# Substitutions in an antibody Fv modelled against DndE

A loop glutamate stood out on the surface of the target, the DNA sulfur modification protein DndE from Pseudomonadota: the starting antibody Fv engaged both its backbone and its charged side chain. All structures and outcomes here were computed, so they reflect a model's assessment of the interface rather than measured binding.

Target sequence: MLPNRLHISKHATDTLKQIKGRTGVTPNILCRMALTLSLEEGHEPNPDTVDLTGQEFNLATLLGDAALVYESLLKQAHGDLTPKQAQQMLAGHIDNGVGKIKHAKNVGDLI

Starting Fv: VH: QVQLQHSGGGLEQPGGSLRISCAASGFTFKNHAMSWVRQAPGKGLQWVSTIRAYRSKTHYADSVRGRFTVSRDTSKNMVYLQMNSLRVEDTALYYCVKFGLREDFWGQGTLVTVSS VL: DIQMTQSPATLSVSPGETVTLSCRASQSIDLGLAWYRHKAGQAPMILVSGASFRASGAPARFSGSGYGTEFTLTITSLQSEDFAVYYCLQKGNNLYTFGQGTKVEVK

The predicted pose of the binder on its target:
């Protein structure tokens, strides 16, 4: 189960601001795209090294109505996770996924 | 492009040992789990083992636990399956697999035959 | 271990038909189910993951549904390459389990 307050890395925060500036898409939506792409790849973040010093989100703002789906996918991919481990894995997936969308120049590159 | 290249395989006697290998390319090997799946003649698919990226943690099907060891060398992008105490029922085509949500990659398989 | 039971074991159908294959888990696996098509002489091909997400390269005629313990794969308008063996796979809890397979053969 994910905690109600979630952090991403400073690097992801800065990258998402740049993508928002180019595309108009807000950071929470970009995080969902990044998370989905990372989970689809089969990437395994290292929770021991993830940076959690960037932007904070409420769980509802970050994942919207699909929070249970993302929690189920994290559990499928990584097994049972404590709330701390789930936050670490989520942030690690977002770190990986922002790398996949960082080149987007407009909203069309994201859809 | 992701490629999984098998090596090893062959014929062994019951109680013997064999190591099979899989060379991976086209992705950041250290960040992905690698799995072994086998298919005995005339039978369905059977998962054998997985080595995770995180701390190289290993998992095994009950039928091979204690006899098989999965390992990897991230400097060479290699995954290995050490098969000890082989039994006739271990006879199968062994696949190296990179599972994913959107796309899987499967090697072509290597045959292991265990018979007297 | 979680057991996966597929039904039917064999299905005899004609090209162009629509079929539904079933997979049942011995305990809840939430969305943690994938479907594979396995043609003789080829590596298995993933069709669906996360119960309903169609995999990359899987034709649109494949769709999956289900949650918890009951899952289905629907194939509309069967093509010649669809006469094969189909497996479900649960990927949860660090232990993977294939179902025993459903053979789809030409009538």
């Amino acid at each position: 189960m994910l905690p109600n307050r979630l952090h991403i890395s400073k690097h992801a925060t800065d990258t998402l601001k740049q993508i928002k500036g180019r595309t108009g898409v807000t950071p929470n939506i970009l995080c969902r795209m990044a998370l989905t792409l990372s989970l689809e790849e089969g990437h395994e973040p290292n929770p021991d090294t993830v940076d959690l010093t960037g932007q904070e989100f409420n769980l509802a703002t970050l994942l919207g109505d699909a929070a249970l789906v993302y929690e189920s996918l994290l559990k499928q991919a990584h097994g049972d996770l404590t709330p701390k481990q789930a936050q670490q894995m989520l942030a690690g997936h977002i770190d990986n996924g922002v790398g996949k969308i960082k080149h987007a120049k407009n909203v069309g590159d994201l859809i | 492009q992701v490629q999984l290249q098998h090596s090893g395989g062959g014929l062994e006697q019951p109680g013997g040992s064999l190591r099979i290998s899989c060379a991976a390319s086209g992705f950041t090997f250290k960040n992905h789990a690698m799995s072994w799946v086998r298919q005995a003649p005339g039978k369905g698919l059977q998962w054998v083992s997985t080595i995770r990226a995180y701390r190289s943690k290993t998992h095994y099907a009950d039928s091979v636990r204690g006899r098989f060891t999965v390992s990897r060398d991230t400097s060479k992008n290699m995954v290995y399956l050490q098969m000890n105490s082989l039994r006739v029922e271990d006879t199968a085509l062994y696949y190296c697999v990179k599972f994913g949500l959107r796309e899987d990659f499967w090697g072509q398989g290597t045959l292991v035959t265990v018979s007297s | 271990d979680i057991q996966m039971t597929q039904s039917p074991a064999t299905l005899s159908v004609s090209p162009g038909e629509t079929v539904t294959l079933s997979c049942r888990a011995s305990q809840s696996i939430d969305l943690g189910l994938a479907w594979y098509r396995h043609k003789a002489g080829q590596a298995p091909m993933i069709l669906v993951s996360g119960a309903s997400f169609r995999a990359s390269g899987a034709p649109a005629r494949f769709s999956g549904s289900g949650y918890g313990t009951e899952f289905t794969l629907t194939i509309t308008s069967l093509q010649s390459e669809d006469f094969a063996v189909y497996y479900c796979l649960q990927k949860g809890n660090n232990l993977y389990t294939f179902g025993q397979g459903t053979k789809v053969e030409v009538k």

Numbering is sequential along each chain. Antibody residues are marked VH or VL, and unmarked residues belong to the target.

That glutamate, E44, lay in an acidic stretch running from helical E40 and E41 to D48 in the loop. VH covered this stretch, with salt bridges from VH R102 to E40, VH R52 to E44 and VH R55 to D48. VL met a second helix around S72. Each round was compared with the incumbent, the best design up to that point.

## Round 1

VH G100->N in CDR-H3 was paired with VL L31->W in CDR-L1. The glycine had grazed E40, and the leucine had rested against V69 and S72.

The pair was predicted to improve binding and became the incumbent. VH N100 hydrogen-bonded to the E41 backbone, while VL W31 kept contact with S72. VH L101 lost its backbone hydrogen bond to E40, and VH R102 its salt bridge. The new amide bond may have outweighed these losses, though neither substitution was tested alone.

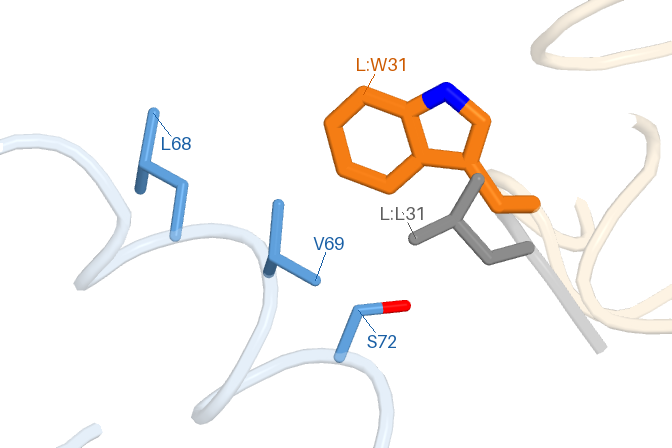
VL L31->W beside L68, V69 and S72, with the old side chain gray, the new one orange and target residues blue. Throughout, dashed lines are the polar contacts of just the one model drawn; only those that persist from model to model count as bonds in the text.

## Round 2

VH H32->F in CDR-H1 accompanied the reversion VL W31->L. The histidine had lain against E41, G42 and H43, hydrogen-bonding to the G42 backbone, and the tryptophan had touched S72.

The variant was inferior by the score and was dropped. VH F32 kept the same neighbors, and VL L31 still touched S72. Both lost bonds to E40 returned, and VL F53 reached V69. A phenyl ring cannot replace histidine's hydrogen bond, which may explain the decline.

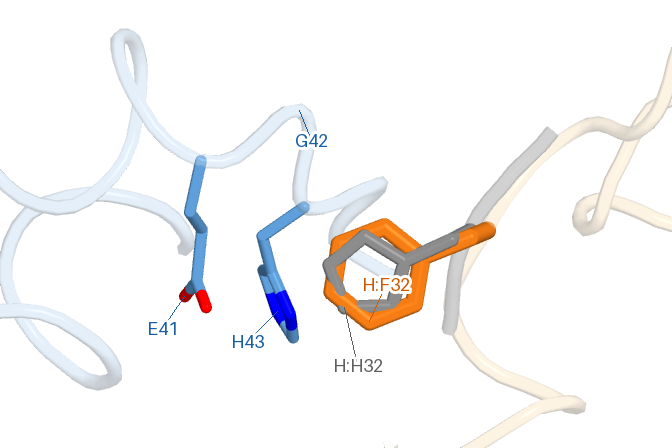
VH H32->F with E41, G42 and H43.

## Round 3

The substitutions were VL W31->D and, in CDR-L3, VL N94->L. The tryptophan had leaned on S72, and the asparagine had only skimmed H78 and G79.

The predicted effect was positive, and both were carried forward. VL D31 hydrogen-bonded to S72 and Q76, and VL L94 settled against H78 and G79. A short carboxylate plausibly suited the polar helix face, while leucine covered the helix end. Their separate contributions were unresolved.

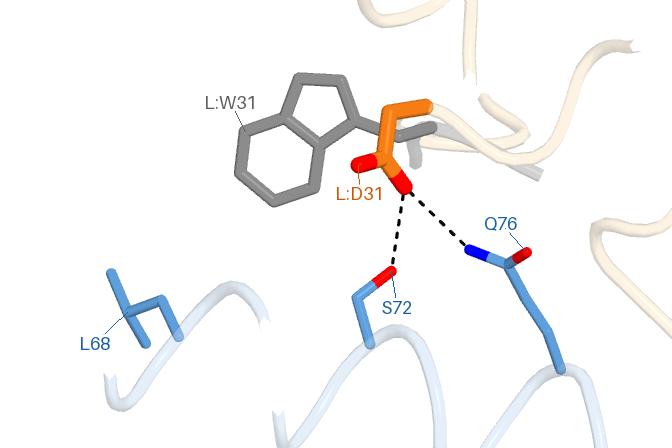
VL W31->D with L68, S72 and Q76.

## Round 4

VH L101->V was combined with VL D30->N. The leucine had contacted E40 and L73 and shared a backbone hydrogen bond with E40. The aspartate had brushed S72.

This was computed to be strongly unfavorable, and the incumbent stood. No reliable pose emerged. Valine, shorter and branched near the backbone, may have failed to reach L73, but the lost VL charge could also have mattered.

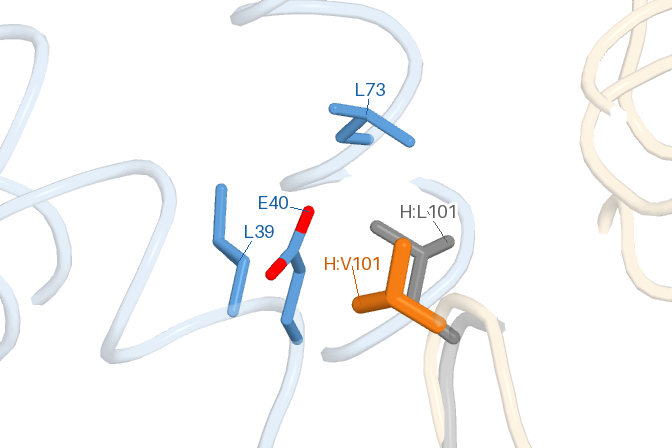
VH L101->V laid onto the earlier design's pose, with L39, E40 and L73.

## Round 5

VH Y54->H in CDR-H2 came with VL G92->E in CDR-L3. The tyrosine had covered P47 and D48, hydrogen-bonding to D48 and, through its backbone, to E44. The glycine had lightly touched K75.

The pair was predicted to impair binding severely and was discarded. The model could not place the Fv with confidence. Histidine may have lacked tyrosine's reach, or a side chain at VL 92 may have disturbed its loop.

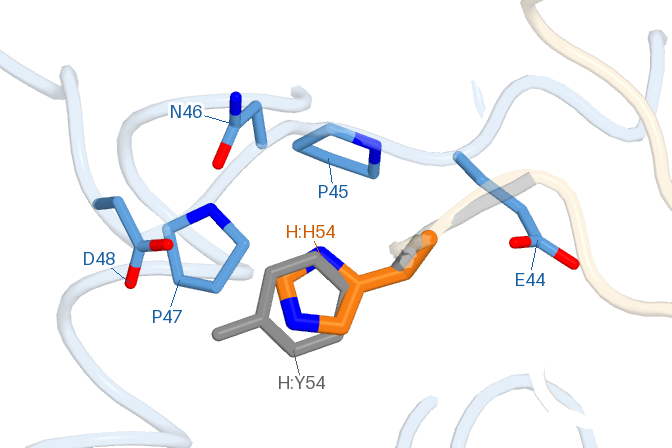
VH Y54->H laid onto the earlier design's pose, with the E44 to D48 loop.

## Round 6

This round introduced VH N31->Y and VL G32->S. The asparagine had touched H43 and formed a backbone hydrogen bond with E44, while the glycine had grazed Q76.

By the score, the variant was far inferior and was not kept. Both new residues preserved their predecessors' contacts. VL D31 lost its bond to Q76, but VH L101 reached L39 and VL D30 formed a salt bridge with K75. These shifts did not explain so large a decline.

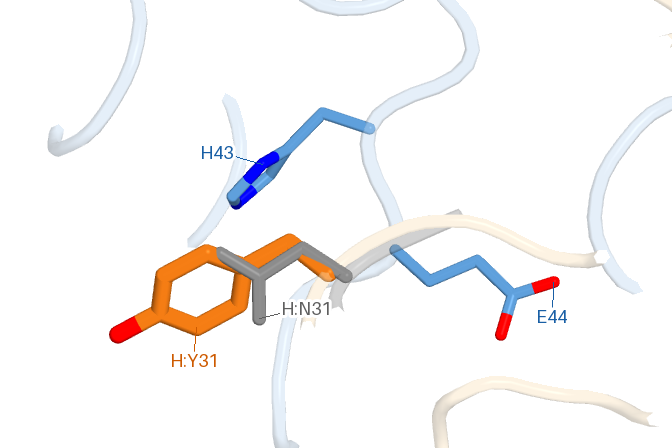
VH N31->Y with H43 and E44.

## Round 7

VH H32->Y and VH Y54->Q were made together. The histidine had lain along E41 to H43, bonding to the E41 and G42 backbone. The tyrosine had engaged E44, P47 and D48.

The predicted effect was sharply negative, leaving the incumbent in place. The Fv adopted a different pose, with VH Y32 against E40 and VH Q54 touching T36 and bonding through its backbone to E40. Changing both rings probably weakened the hold on the target loop.

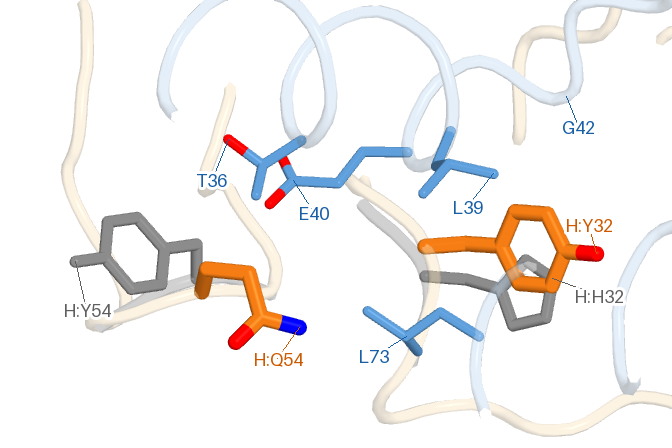
VH Y54->Q and VH H32->Y, with the old binder laid onto the new pose, near T36, L39, E40, G42 and L73.

## Round 8

VH R102->K was joined by VL D30->S. The arginine had lain against E40 in a salt bridge, and the aspartate had made marginal contact with S72.

Binding was predicted to be greatly impaired, and neither was retained. The pose shifted, VH K102 hardly met E40, and VL S30 had no consistent partner. Positive charge alone may not have replaced arginine's broad guanidinium group, though the VL change clouded that inference.

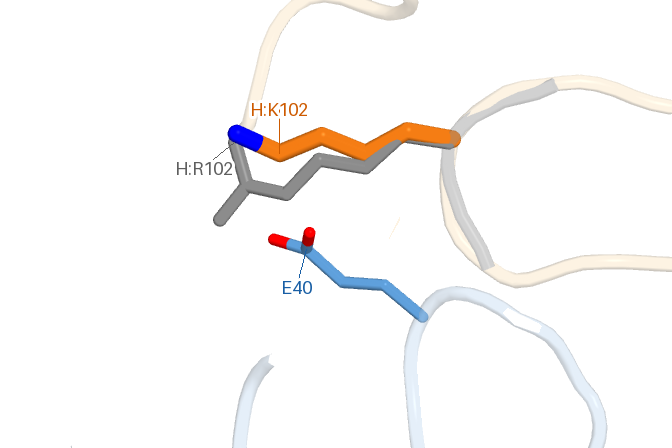
VH R102->K with E40.

## Round 9

VH H32->T was tested with VL L94->Q. The histidine had contacted E41 to H43 and bonded to the target backbone, and the leucine had covered H78 and G79.

The combination was computed to be unfavorable and was set aside. VH T32 only brushed G42, and VL Q94 only skimmed H78 and G79. VL D31 lost Q76, while VH L101 gained L39 and VL D30 paired with K75. Looser contact at both substituted sites probably outweighed those gains.

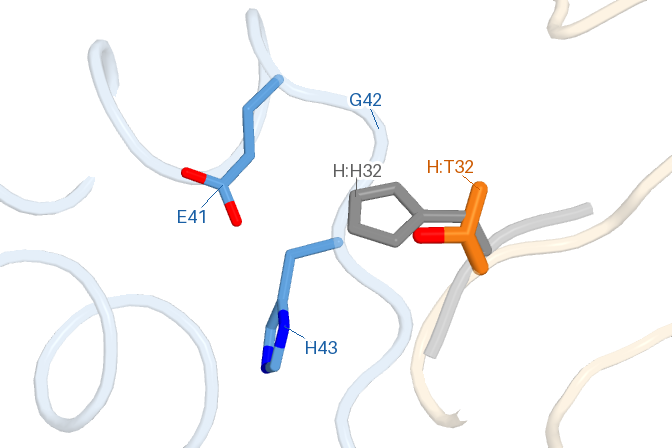
VH H32->T with E41, G42 and H43.

## Round 10

VH A53->G accompanied the reversion VH N100->G. The alanine had touched E44 and bonded to it through its backbone. The asparagine had rested on E41, hydrogen-bonded to its backbone.

The incumbent remained far superior by the score. VH G53 kept only the backbone bond, VH G100 made no lasting contact, and VH H32 lost its bond to G42, although VH R52 reached H78. The glycines probably removed useful contact and may have loosened both loops.

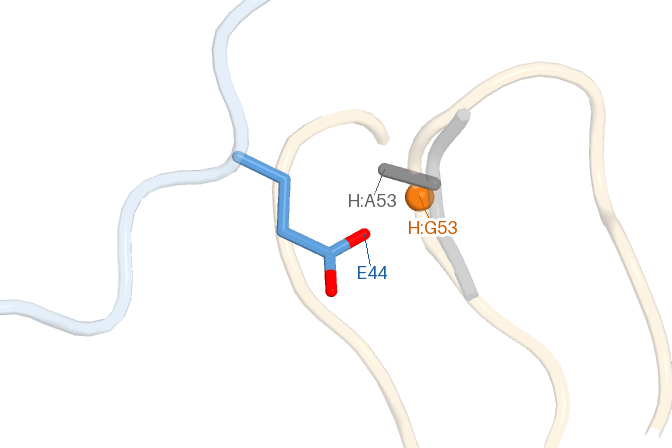
VH A53->G with E44.

## Round 11

The next pair was VH A53->V and VL D31->E. The alanine had lain against E44 with a backbone bond to it, and the aspartate had bridged S72 and Q76.

Their predicted effect was strongly negative, and both were rejected. VH V53 kept the alanine's contacts, but VL E31 bonded to S72 alone. The longer acid perhaps fitted the helix face poorly, though that single loss did not clearly account for the size of the decline.

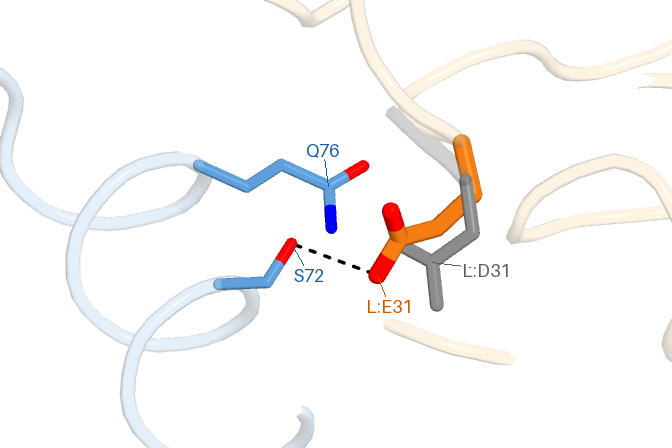
VL D31->E with S72 and Q76.

## Round 12

VH R102->S was paired with VL L94->D, replacing the salt-bridge partner of E40 and the side chain covering H78 and G79.

The changes were computed to be highly unfavorable and were not adopted. VH S102 scarcely reached E40, and VL D94 had no stable contact. VH L101 gained L39 and VL D30 bridged to K75. Both replacements were probably too short, and they made the Fv more negative against an acidic site.

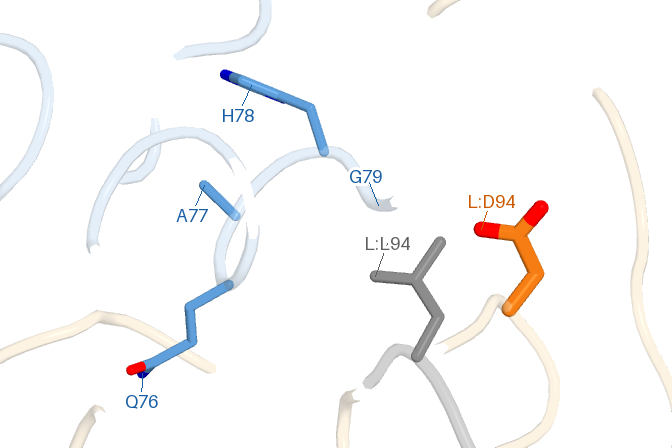
VL L94->D with Q76, A77, H78 and G79.

## Round 13

Two leucines were replaced, by VH L101->N and VL L94->V. The first had engaged E40 and L73, and the second H78 and G79.

The variant was predicted to impair binding markedly, so the incumbent stayed. In a different pose, VH N101 lay against E41 and G42 with a backbone bond to E41, while VL V94 found no steady partner. Leucine's nonpolar reach may have helped position the Fv at either site.

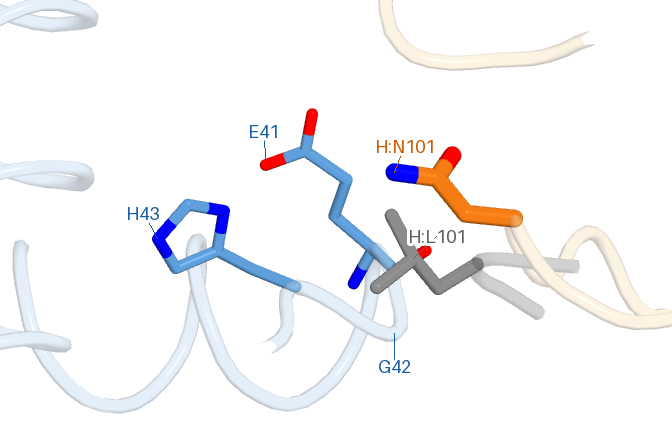
VH L101->N, with the old binder laid onto the new pose, near E41, G42 and H43.

## Round 14

VH Y54->I was combined with VL G92->V. The tyrosine had engaged E44, P47 and D48, and the glycine had grazed K75.

The result was far inferior by the score and was discarded. No dependable pose was found. Isoleucine lacked the hydroxyl suited to D48, but as in round 5, loss of the tyrosine could not be separated from loss of the glycine.

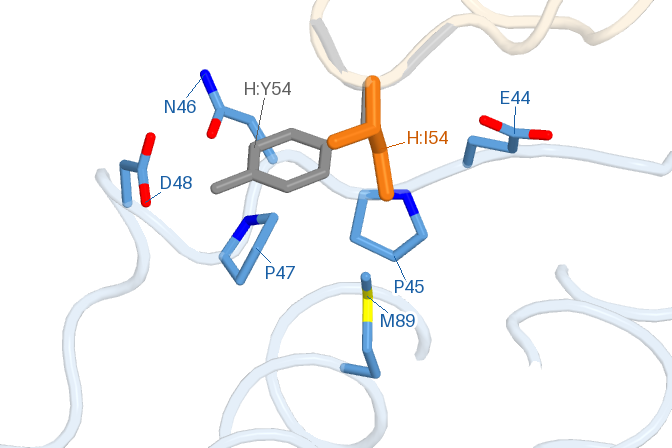
VH Y54->I laid onto the earlier design's pose, with E44 to D48 and M89.

## Round 15

VH A33->D came with VL D31->T. The alanine had just touched E44, and the aspartate had hydrogen-bonded to S72 and Q76.

The predicted effect was large and negative, and the incumbent was retained. The Fv bound differently in the model, with VL T31 against H11 and VH D33 close to the like-charged D48. Repulsion from the acidic loop, loss of the helix bonds, or both may have displaced it.

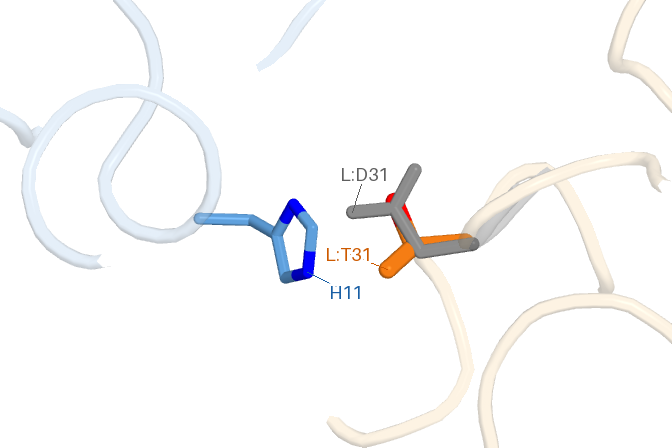
VL D31->T, with the old binder laid onto the new pose, near H11.

## The final design and what the site favored

The best design came from round 3 and carried VH G100->N, VL L31->D and VL N94->L. Its interface was modelled with confidence, and it was predicted to bind better than the starting Fv.

Final Fv: VH: QVQLQHSGGGLEQPGGSLRISCAASGFTFKNHAMSWVRQAPGKGLQWVSTIRAYRSKTHYADSVRGRFTVSRDTSKNMVYLQMNSLRVEDTALYYCVKFNLREDFWGQGTLVTVSS VL: DIQMTQSPATLSVSPGETVTLSCRASQSIDDGLAWYRHKAGQAPMILVSGASFRASGAPARFSGSGYGTEFTLTITSLQSEDFAVYYCLQKGNLLYTFGQGTKVEVK

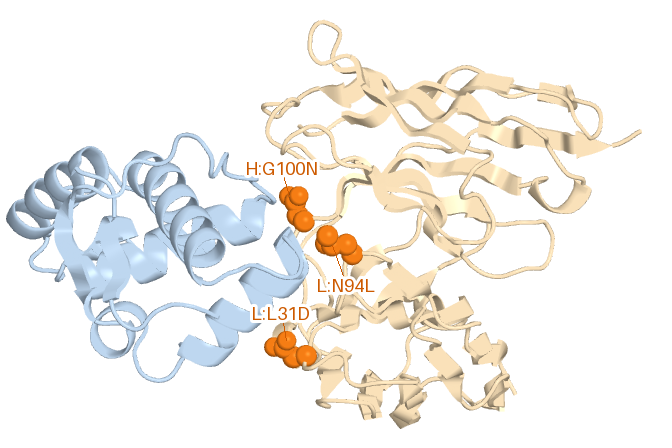
The final complex, with the target pale blue, the binder pale orange and side chains that differ from the start as orange spheres.

Because substitutions came in pairs, preferences at single positions remained inferences. The predictions favored arginines facing E40, E44 and D48, at VH 102, 52 and 55, although only the first was varied. They favored hydrogen-bonding side chains at VH H32 and VH N100 for the backbone around E41 and G42, a small VH A53 beside E44, and VH Y54 over P47 and D48. Leucine suited VH 101 near L73 and VL 94 near H78, while a short aspartate at VL 31 suited S72 and Q76.

The predictions disfavored added acid near the E44 loop, shorter or polar replacements for those leucines, and even conservative swaps such as lysine at VH 102 or glutamate at VL 31. Variants replacing VH N31, VL D30, VL G32 or VL G92 also fared poorly. This target appeared to want side chains of the right reach and shape as much as the right charge.